# Side-chain swaps in a minibinder against a bacterial DNA methyltransferase

A tryptophan on a helix near the C-terminus was the most distinctive residue of the site on the target, a bacterial protein annotated as a DNA methyltransferase. The binder was a helical miniprotein of 79 residues. All structures were computed models, and all binding outcomes were predicted from them rather than measured.

Target sequence: MSGLMRGRARSMRHEPTEAEQRLWSLLRSRRFSGFKFRRQFPIGNYIADFICLDARLIIEADGGQHAESPHDLTRDTYLRAQNFHLLRLWNNDILARPDDVSETIWATLHEKPQ

Starting binder sequence: MSEAIRATLEALRRAFERILRVAGGRLDREDVEFAQEMLEARVERLVREFKERGELTEEDVEYLRFRLEELLREVARYQ

Modelled complex:
């Protein structure tokens, strides 16, 4: 299993969607220079679209085919158990309203409990 | 005032107020730079969208730029 997952991670890195390309551009902008994001990051038996280890934040583009599958639920449970927060952003929002997306990412990175 | 202007100004104020609340009422240098960049990008996008729909005149755009500049100066005062 793990070798298959790593092979898929390498293959997926070569063909990002338009939304993933745009999201990466936002994450590499000056706005987020204090946070080191990585793409297609292997973690456990899974792949994170974008991850900031220091902030323990995983960000993923969602094309609207999102359905709670057993695999997705297992993956999310594992990642949350490693103290990661998962932020899913709609592809349409990434492409059409990147300023709104940037604000949401920024707030997630900086928001503190009351 | 046109609906497009009102919508744009409301969006700017709400975005700034959220940033200020998340930051705890004070902005460090990086927060000021982020807020200013985000507000500029938001105005640029909304102006483009409303102009494409014929909902803003050039005078409206000049007014929005003036109001944006006022807000950018206000943002800097929270540092």

In the starting model, target Trp106 lay against Ile19 and Val22 of the binder's first helix and Asp31 and Phe34 of its second. Further along the second helix, binder Arg42 and Arg45 faced an acidic patch formed by target Asp99, Asp100 and Glu103. Each candidate was made from the best design up to that point, here called the parent sequence, and every swap was in the binder.

## Phe34Tyr

Phe34Tyr probably impaired binding, according to the prediction. The binder's phenylalanine had rested against target Arg31, Ser102 and Trp106, whereas the tyrosine candidate could not be placed with confidence. Tyrosine adds only a hydroxyl, which may have lacked room or a hydrogen-bonding partner there. The swap was discarded.

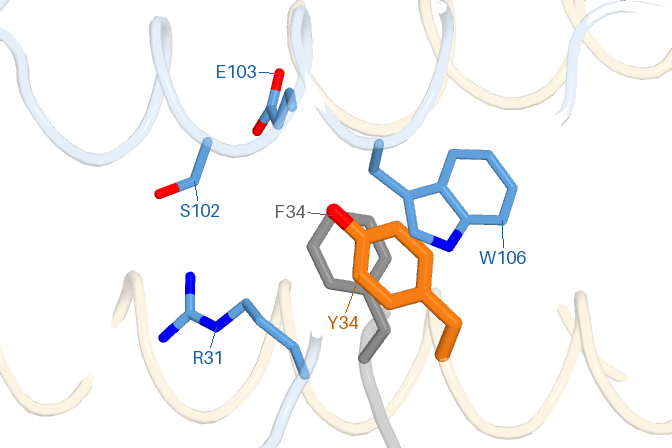
Phe34Tyr beside target Arg31, Ser102, Glu103 and Trp106, with the old side chain in gray, the new one in orange and target residues in blue. Throughout, dashed lines are the polar contacts of just the one model drawn; the text counts only contacts that most of the models share.

## Val22Thr/Arg42Asn/Glu49Ala

The expectation from modelling was that Val22Thr/Arg42Asn/Glu49Ala weakened binding. Binder Val22 had contacted target Trp106, Ala107, His110 and Glu111, binder Arg42 had formed salt bridges with the acidic patch, and binder Glu49 had grazed target Ala96. No reliable arrangement emerged for the candidate, which was dropped. Added polarity at position 22 and lost charge at 42 were both plausible causes.

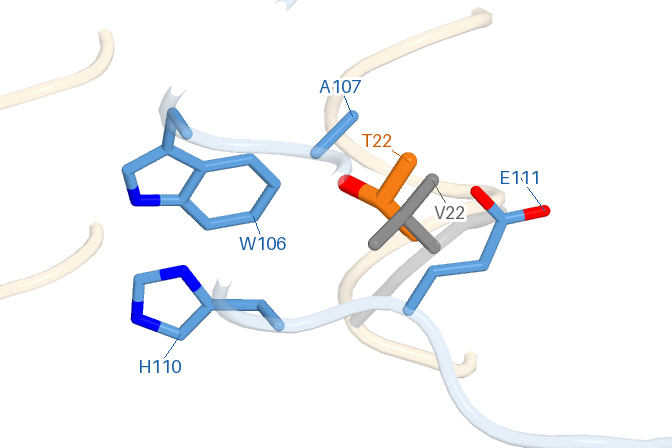
Val22Thr, overlaid on the parent's pose, with target Trp106, Ala107, His110 and Glu111.

## Val22Phe/Phe34Tyr/Arg42Lys

The modelled complex bearing Val22Phe/Phe34Tyr/Arg42Lys was likely looser than that of the parent sequence, which was retained. The swaps enlarged side chains that had flanked target Trp106 while keeping a positive charge opposite the acidic patch. Phe34Tyr had already fared poorly alone, but the candidate's placement was uncertain and the share of each swap could not be separated.

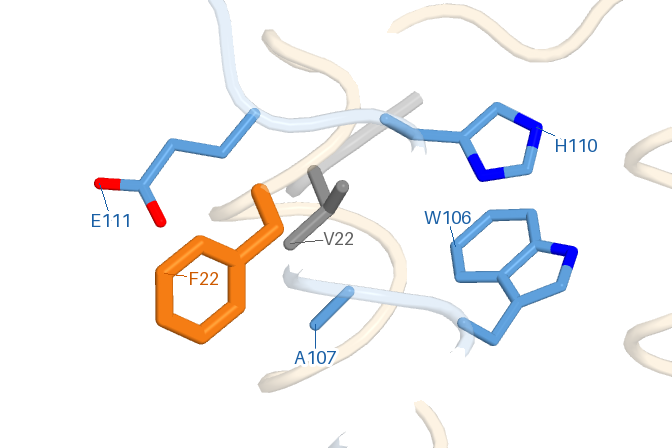
Val22Phe with target Trp106, Ala107, His110 and Glu111.

## Ile19Tyr

For Ile19Tyr, the computed verdict was weaker binding. The isoleucine had offered a compact hydrocarbon surface to target Trp106. A longer, rigid ring with a polar tip may not have fitted the same space, although no dependable model was available to show this. Isoleucine was kept.

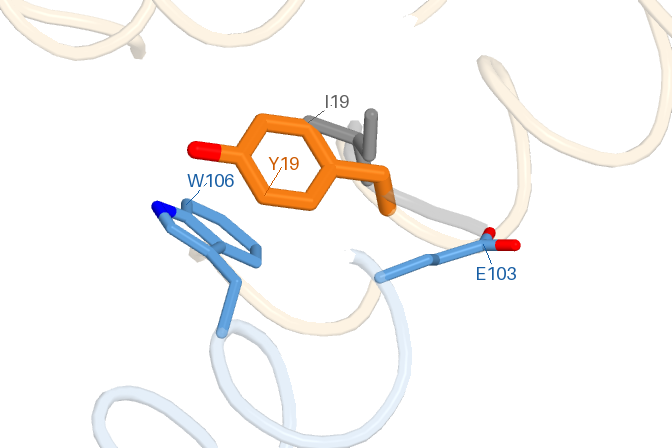
Ile19Tyr, overlaid on the parent's pose, with target Glu103 and Trp106.

## Arg18Glu

The Arg18Glu swap was predicted to hurt binding. This first-helix arginine had only brushed target Glu103, Thr104 and Ala107, yet reversing its charge left the binder without a well-defined position. Because charges act beyond direct contact, repulsion from target Glu103 was a reasonable inference. The swap was not adopted.

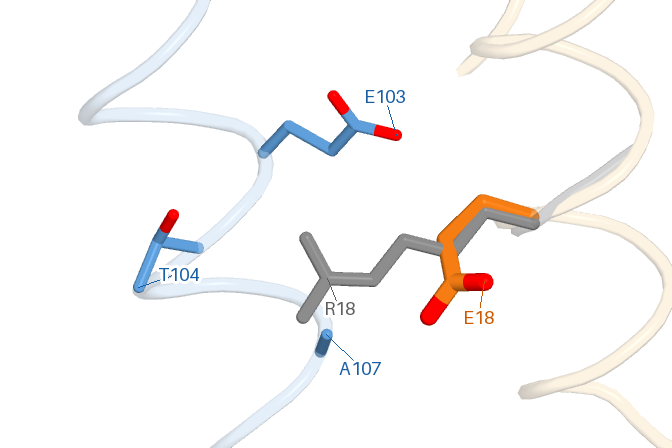
Arg18Glu, overlaid on the parent's pose, with target Glu103, Thr104 and Ala107.

## Ala15Ile/Phe16Tyr/Val22Ala

Ala15Ile/Phe16Tyr/Val22Ala probably reduced binding, as modelled. In the binder's first helix, Ala15 had scarcely reached target Glu103, Phe16 had made no consistent target contact, and Val22 had covered target Trp106 and its neighbors. Trimming the valine may have removed useful packing, though the other swaps could have disturbed the binder's fold. The candidate's contacts were unresolved, and it was set aside.

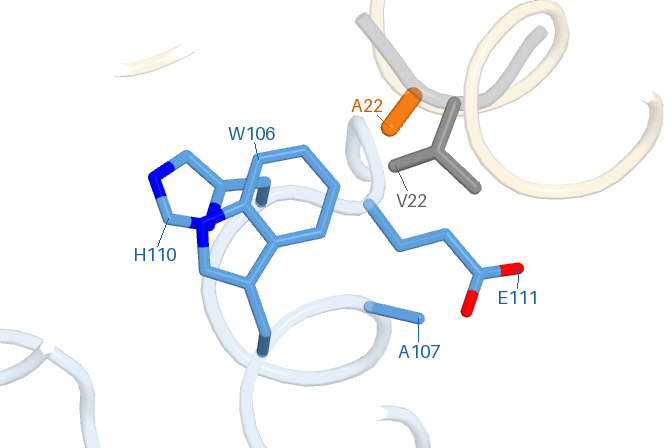
Val22Ala with target Trp106, Ala107, His110 and Glu111.

## Arg42Lys

Arg42Lys alone was expected to strengthen binding greatly. Like arginine, the lysine lay against target Asp99 and formed salt bridges with Asp99, Asp100 and Glu103. Elsewhere, binder Arg18 now packed against target Glu103. The smaller charged head of lysine may have let the helices settle better, but such similar contacts hardly explained so large a gain.

This candidate became the parent sequence. Its result also suggested that the accompanying swaps had masked a useful one in Val22Phe/Phe34Tyr/Arg42Lys.

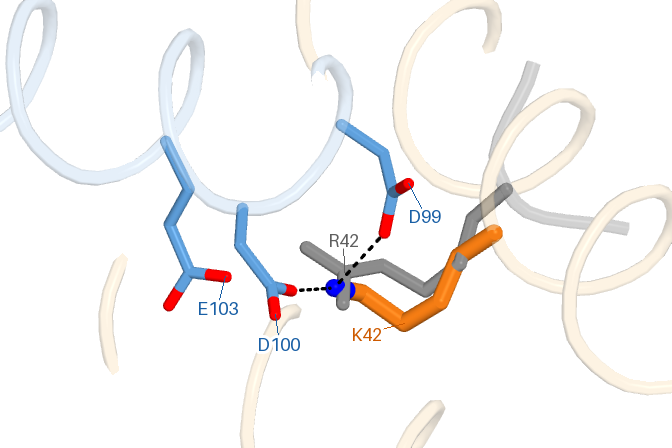
Arg42Lys with target Asp99, Asp100 and Glu103.

## Ala23Glu

With Ala23Glu, the predicted complex was likely far looser than with the parent sequence. The first-helix alanine had sat at the edge of target Trp106, and the glutamate candidate could not be positioned reliably. A long, charged side chain may have been costly to accommodate so near the hydrophobic contact. Alanine remained.

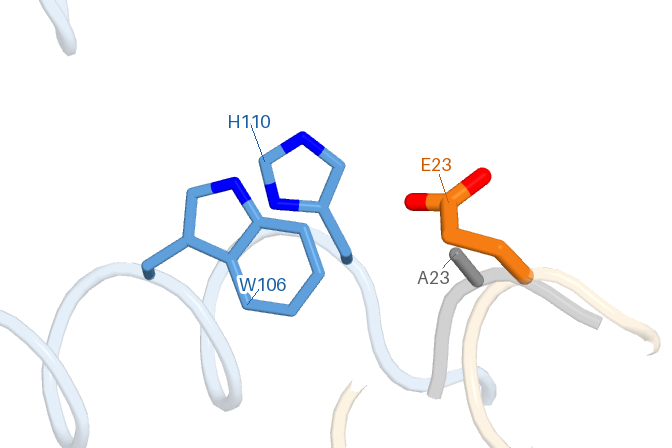
Ala23Glu with target Trp106 and His110.

## Ala15Met

For Ala15Met, the computed call was better binding. Where alanine had barely reached target Glu103, methionine packed against both Asp99 and Glu103, presumably because its flexible chain could span the gap and lie along their carbon atoms. Binder Met38 also gained contact with target Arg31 and Ser102. In exchange, binder Phe34 left target Ser102, and binder Lys42 lost its salt bridge to target Glu103. The swap was carried forward.

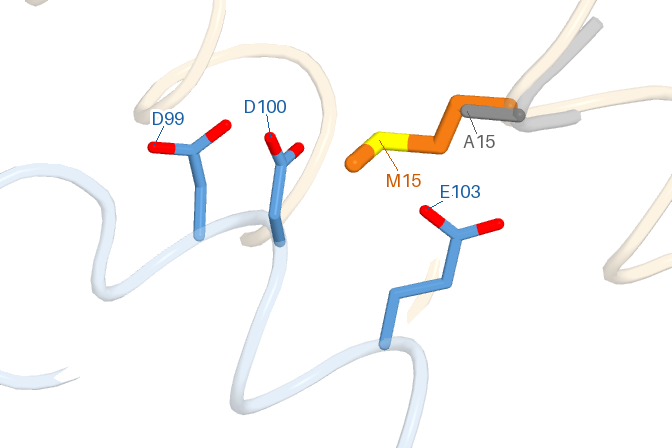
Ala15Met with target Asp99, Asp100 and Glu103.

## Phe34Met

The Phe34Met swap hurt predicted binding severely. Methionine kept the contacts with target Arg31 and Trp106 and added target Phe32. Binder Asp31 gained a hydrogen bond to target Trp106, while binder Met38 moved from target Arg31 to Glu103. These contacts did not account for the loss, though a flat, rigid ring may have filled the site better than a flexible chain. Phenylalanine was retained.

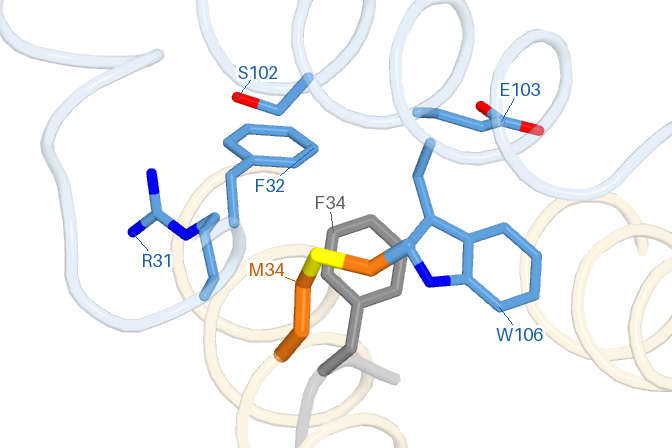
Phe34Met with target Arg31, Phe32, Ser102, Glu103 and Trp106.

## Arg45Gln

Arg45Gln probably impaired binding by a wide margin, according to the models. The arginine had lain against target Arg97 and Asp99 and formed salt bridges with Asp99 and Asp100. Glutamine is shorter and neutral, and the candidate found no convincing position on the target. Loss of charge pairing was the likeliest reason, and the swap was rejected.

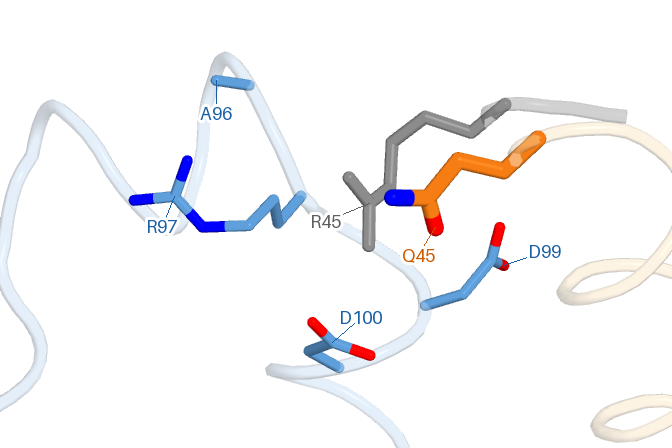
Arg45Gln with target Ala96, Arg97, Asp99 and Asp100.

## Glu49Pro

The prediction suggested that Glu49Pro weakened binding. A marginal contact with target Ala96 disappeared, although binder Phe34 regained target Ser102 and binder Met38 reached target Asp99. Proline cannot donate a backbone hydrogen bond, so the penalty may have come from strain in the binder's second helix. The parent sequence stood.

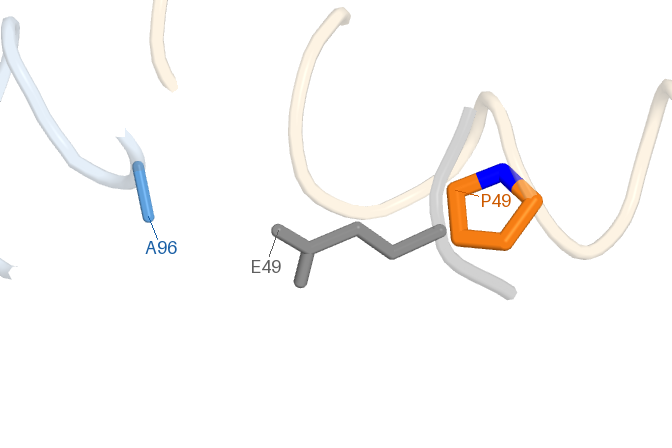
Glu49Pro with target Ala96.

## Met38Val

The complex bearing Met38Val was likely no different in predicted strength from that of the parent sequence. The second-helix methionine had touched target Arg31 and Ser102, whereas valine touched Asp99. Binder Phe34 gained packing against target Ser102 and Glu103, and binder Glu37 formed a salt bridge with target Arg30. Gains and losses apparently balanced, and methionine stayed.

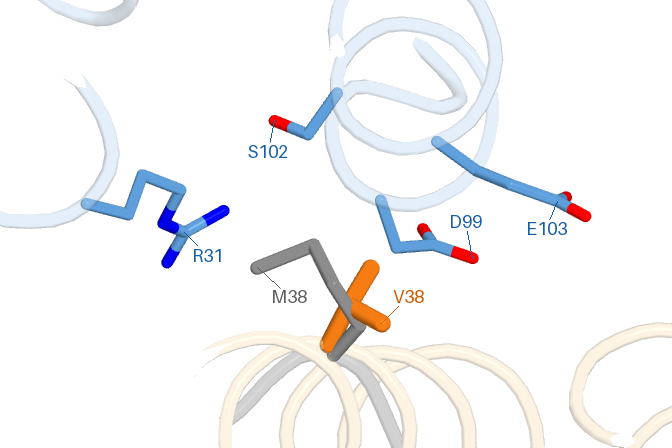
Met38Val with target Arg31, Asp99, Ser102 and Glu103.

## Arg18Met/Phe34Trp/Glu37Tyr

For Arg18Met/Phe34Trp/Glu37Tyr, the modelled verdict was much weaker binding. Salt bridges had joined binder Arg18 to target Glu103 and binder Glu37 to target Arg31. The swaps removed both binder charges and enlarged the ring that had met target Arg31 and Trp106. Without a trustworthy structure, or any of these swaps tested alone, no single cause could be assigned. The candidate was discarded.

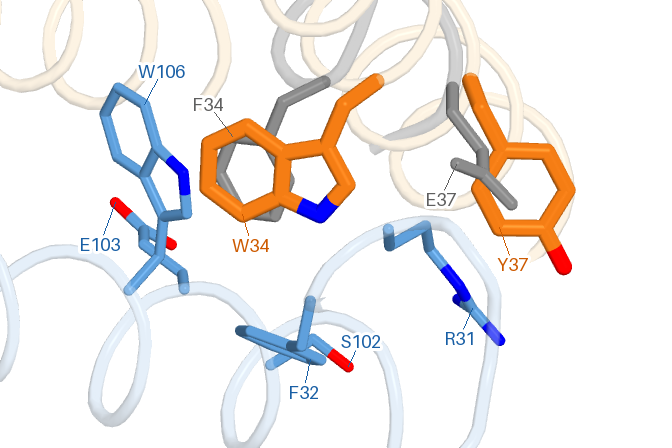
Phe34Trp and Glu37Tyr with target Arg31, Phe32, Ser102, Glu103 and Trp106.

## Asp31Ile

The Asp31Ile swap was roughly neutral for predicted binding. Isoleucine rested against target Trp106 as aspartate had done, with no contacts altered elsewhere. Although a hydrocarbon usually suits a tryptophan ring, this position seemed to gain little from one. The parent sequence was unchanged.

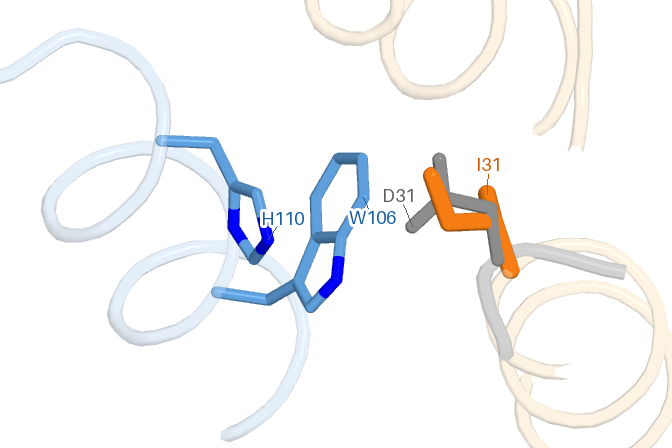
Asp31Ile with target Trp106 and His110.

## Asp31Ser/Ala35Leu/Glu59Arg

Asp31Ser/Ala35Leu/Glu59Arg probably improved binding, as computed. Serine only skimmed target Trp106, where aspartate had packed against it, and binder Phe34 recovered its contact with target Ser102. Neither position 35 in the binder's second helix nor 59 in its third touched the target consistently, before or after.

Leucine may have firmed up the binder, and the more positive net charge may have suited the acidic site, but no swap could be credited individually. All three entered the parent sequence.

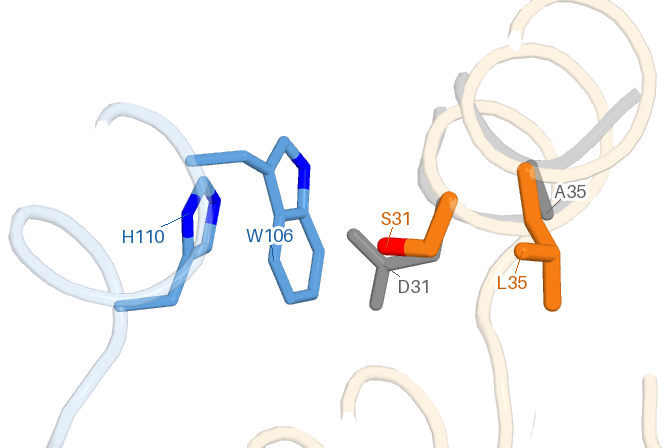
Asp31Ser and Ala35Leu with target Trp106 and His110.

## Ala23Lys/Lys42Arg/Ala76Glu

Ala23Lys/Lys42Arg/Ala76Glu was expected to weaken binding greatly. Binder Lys23 pressed against target Trp106, which alanine had only grazed, and binder Ser31 also closed on that ring, while binder Val22 lost it. The restored Arg42 barely reached target Asp99 and Asp100, where lysine had formed salt bridges. Third-helix position 76 still made no steady target contact.

Elsewhere, binder Arg18 gained target Ala107, binder Met38 gained target Asp99, and binder Phe34 lost target Ser102. Displacement of the valine and loss of the salt bridges could each have contributed. None of the swaps was kept.

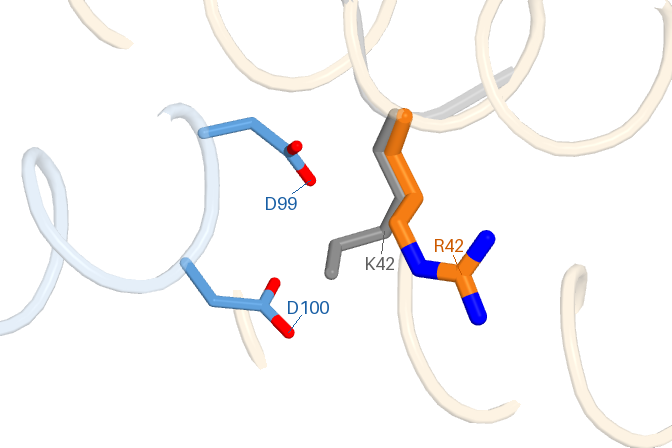
Lys42Arg with target Asp99 and Asp100.

## Arg18His/Glu33Trp/Glu49Tyr

The computed complex bearing Arg18His/Glu33Trp/Glu49Tyr was likely much looser than that of the parent sequence. Binder Arg18 had by now been salt-bridged to target Glu103 and hydrogen-bonded to Thr104, a role that the shorter, mostly neutral histidine would struggle to fill. Binder Glu33 had lacked steady target contact and Glu49 had merely brushed target Ala96, but their bulky replacements could also have mattered. The candidate had no clear binding mode and was dropped.

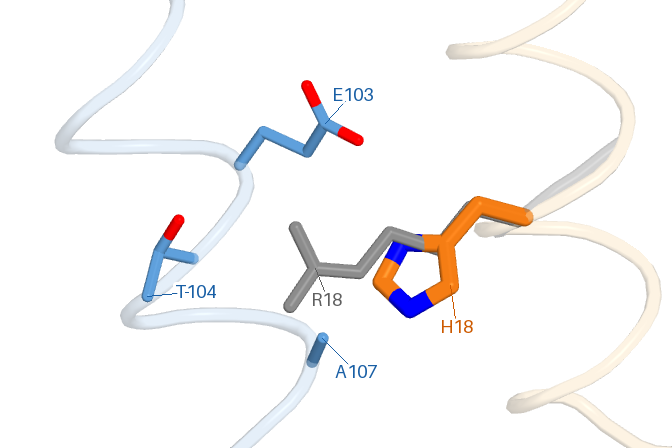
Arg18His, overlaid on the parent's pose, with target Glu103, Thr104 and Ala107.

## Arg18Val/Ile19Leu/Phe34Trp

For Arg18Val/Ile19Leu/Phe34Trp, the prediction was far poorer binding. Valine could not reproduce the arginine's polar contacts with target Glu103 and Thr104. Leucine changed the branching beside target Trp106, and tryptophan added bulk where phenylalanine had fitted among target Arg31, Phe32, Ser102 and Trp106. Any of these might have been responsible, and the candidate's own contacts remained uncertain. The parent sequence was retained.

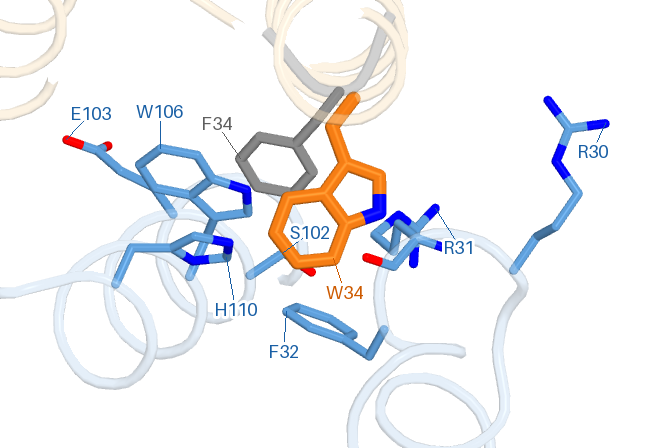
Phe34Trp, overlaid on the parent's pose, with target residues including Arg31, Phe32, Ser102 and Trp106.

## The final design

The best design overall carried Ala15Met/Asp31Ser/Ala35Leu/Arg42Lys/Glu59Arg. It was predicted to bind far better than the starting design, and its interface was modelled with confidence.

Final binder sequence: MSEAIRATLEALRRMFERILRVAGGRLDRESVEFLQEMLEAKVERLVREFKERGELTERDVEYLRFRLEELLREVARYQ

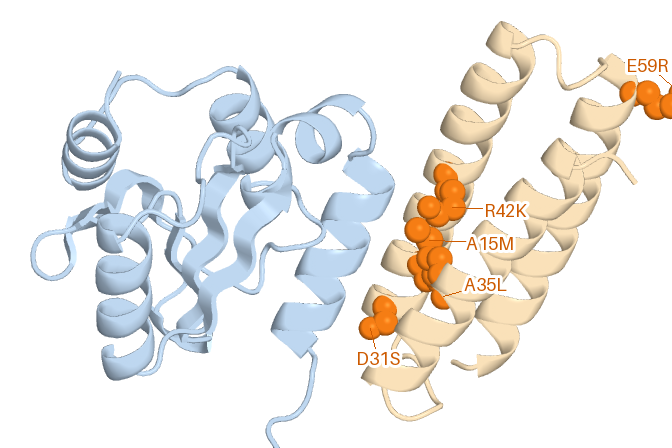
The whole final complex, with the target in pale blue, the binder in pale orange and side chains that differ from the start as orange spheres.

## What the predictions favored

Around target Trp106, the predictions favored compact hydrophobic side chains on the binder: isoleucine at 19, valine at 22 and phenylalanine at 34, with a small alanine at 23. Tyrosine at 19, tyrosine or methionine at 34, and glutamate at 23 each lowered predicted binding. The case against replacing Val22, or placing tryptophan at 34, rested only on combined swaps.

Opposite target Asp99, Asp100 and Glu103, they favored positive charge, with arginine at binder positions 18 and 45 and lysine in preference to arginine at 42. Methionine at 15 added packing beside these charge pairs, while binder Glu37 paired with target Arg31. Binder positions 31 and 38 were more permissive.

Overall, the predictions favored a binder that fitted closely around the tryptophan and met the acidic patch with long, basic side chains. The changes to avoid were crowding the tryptophan, removing or reversing those positive charges, and placing proline in the second helix.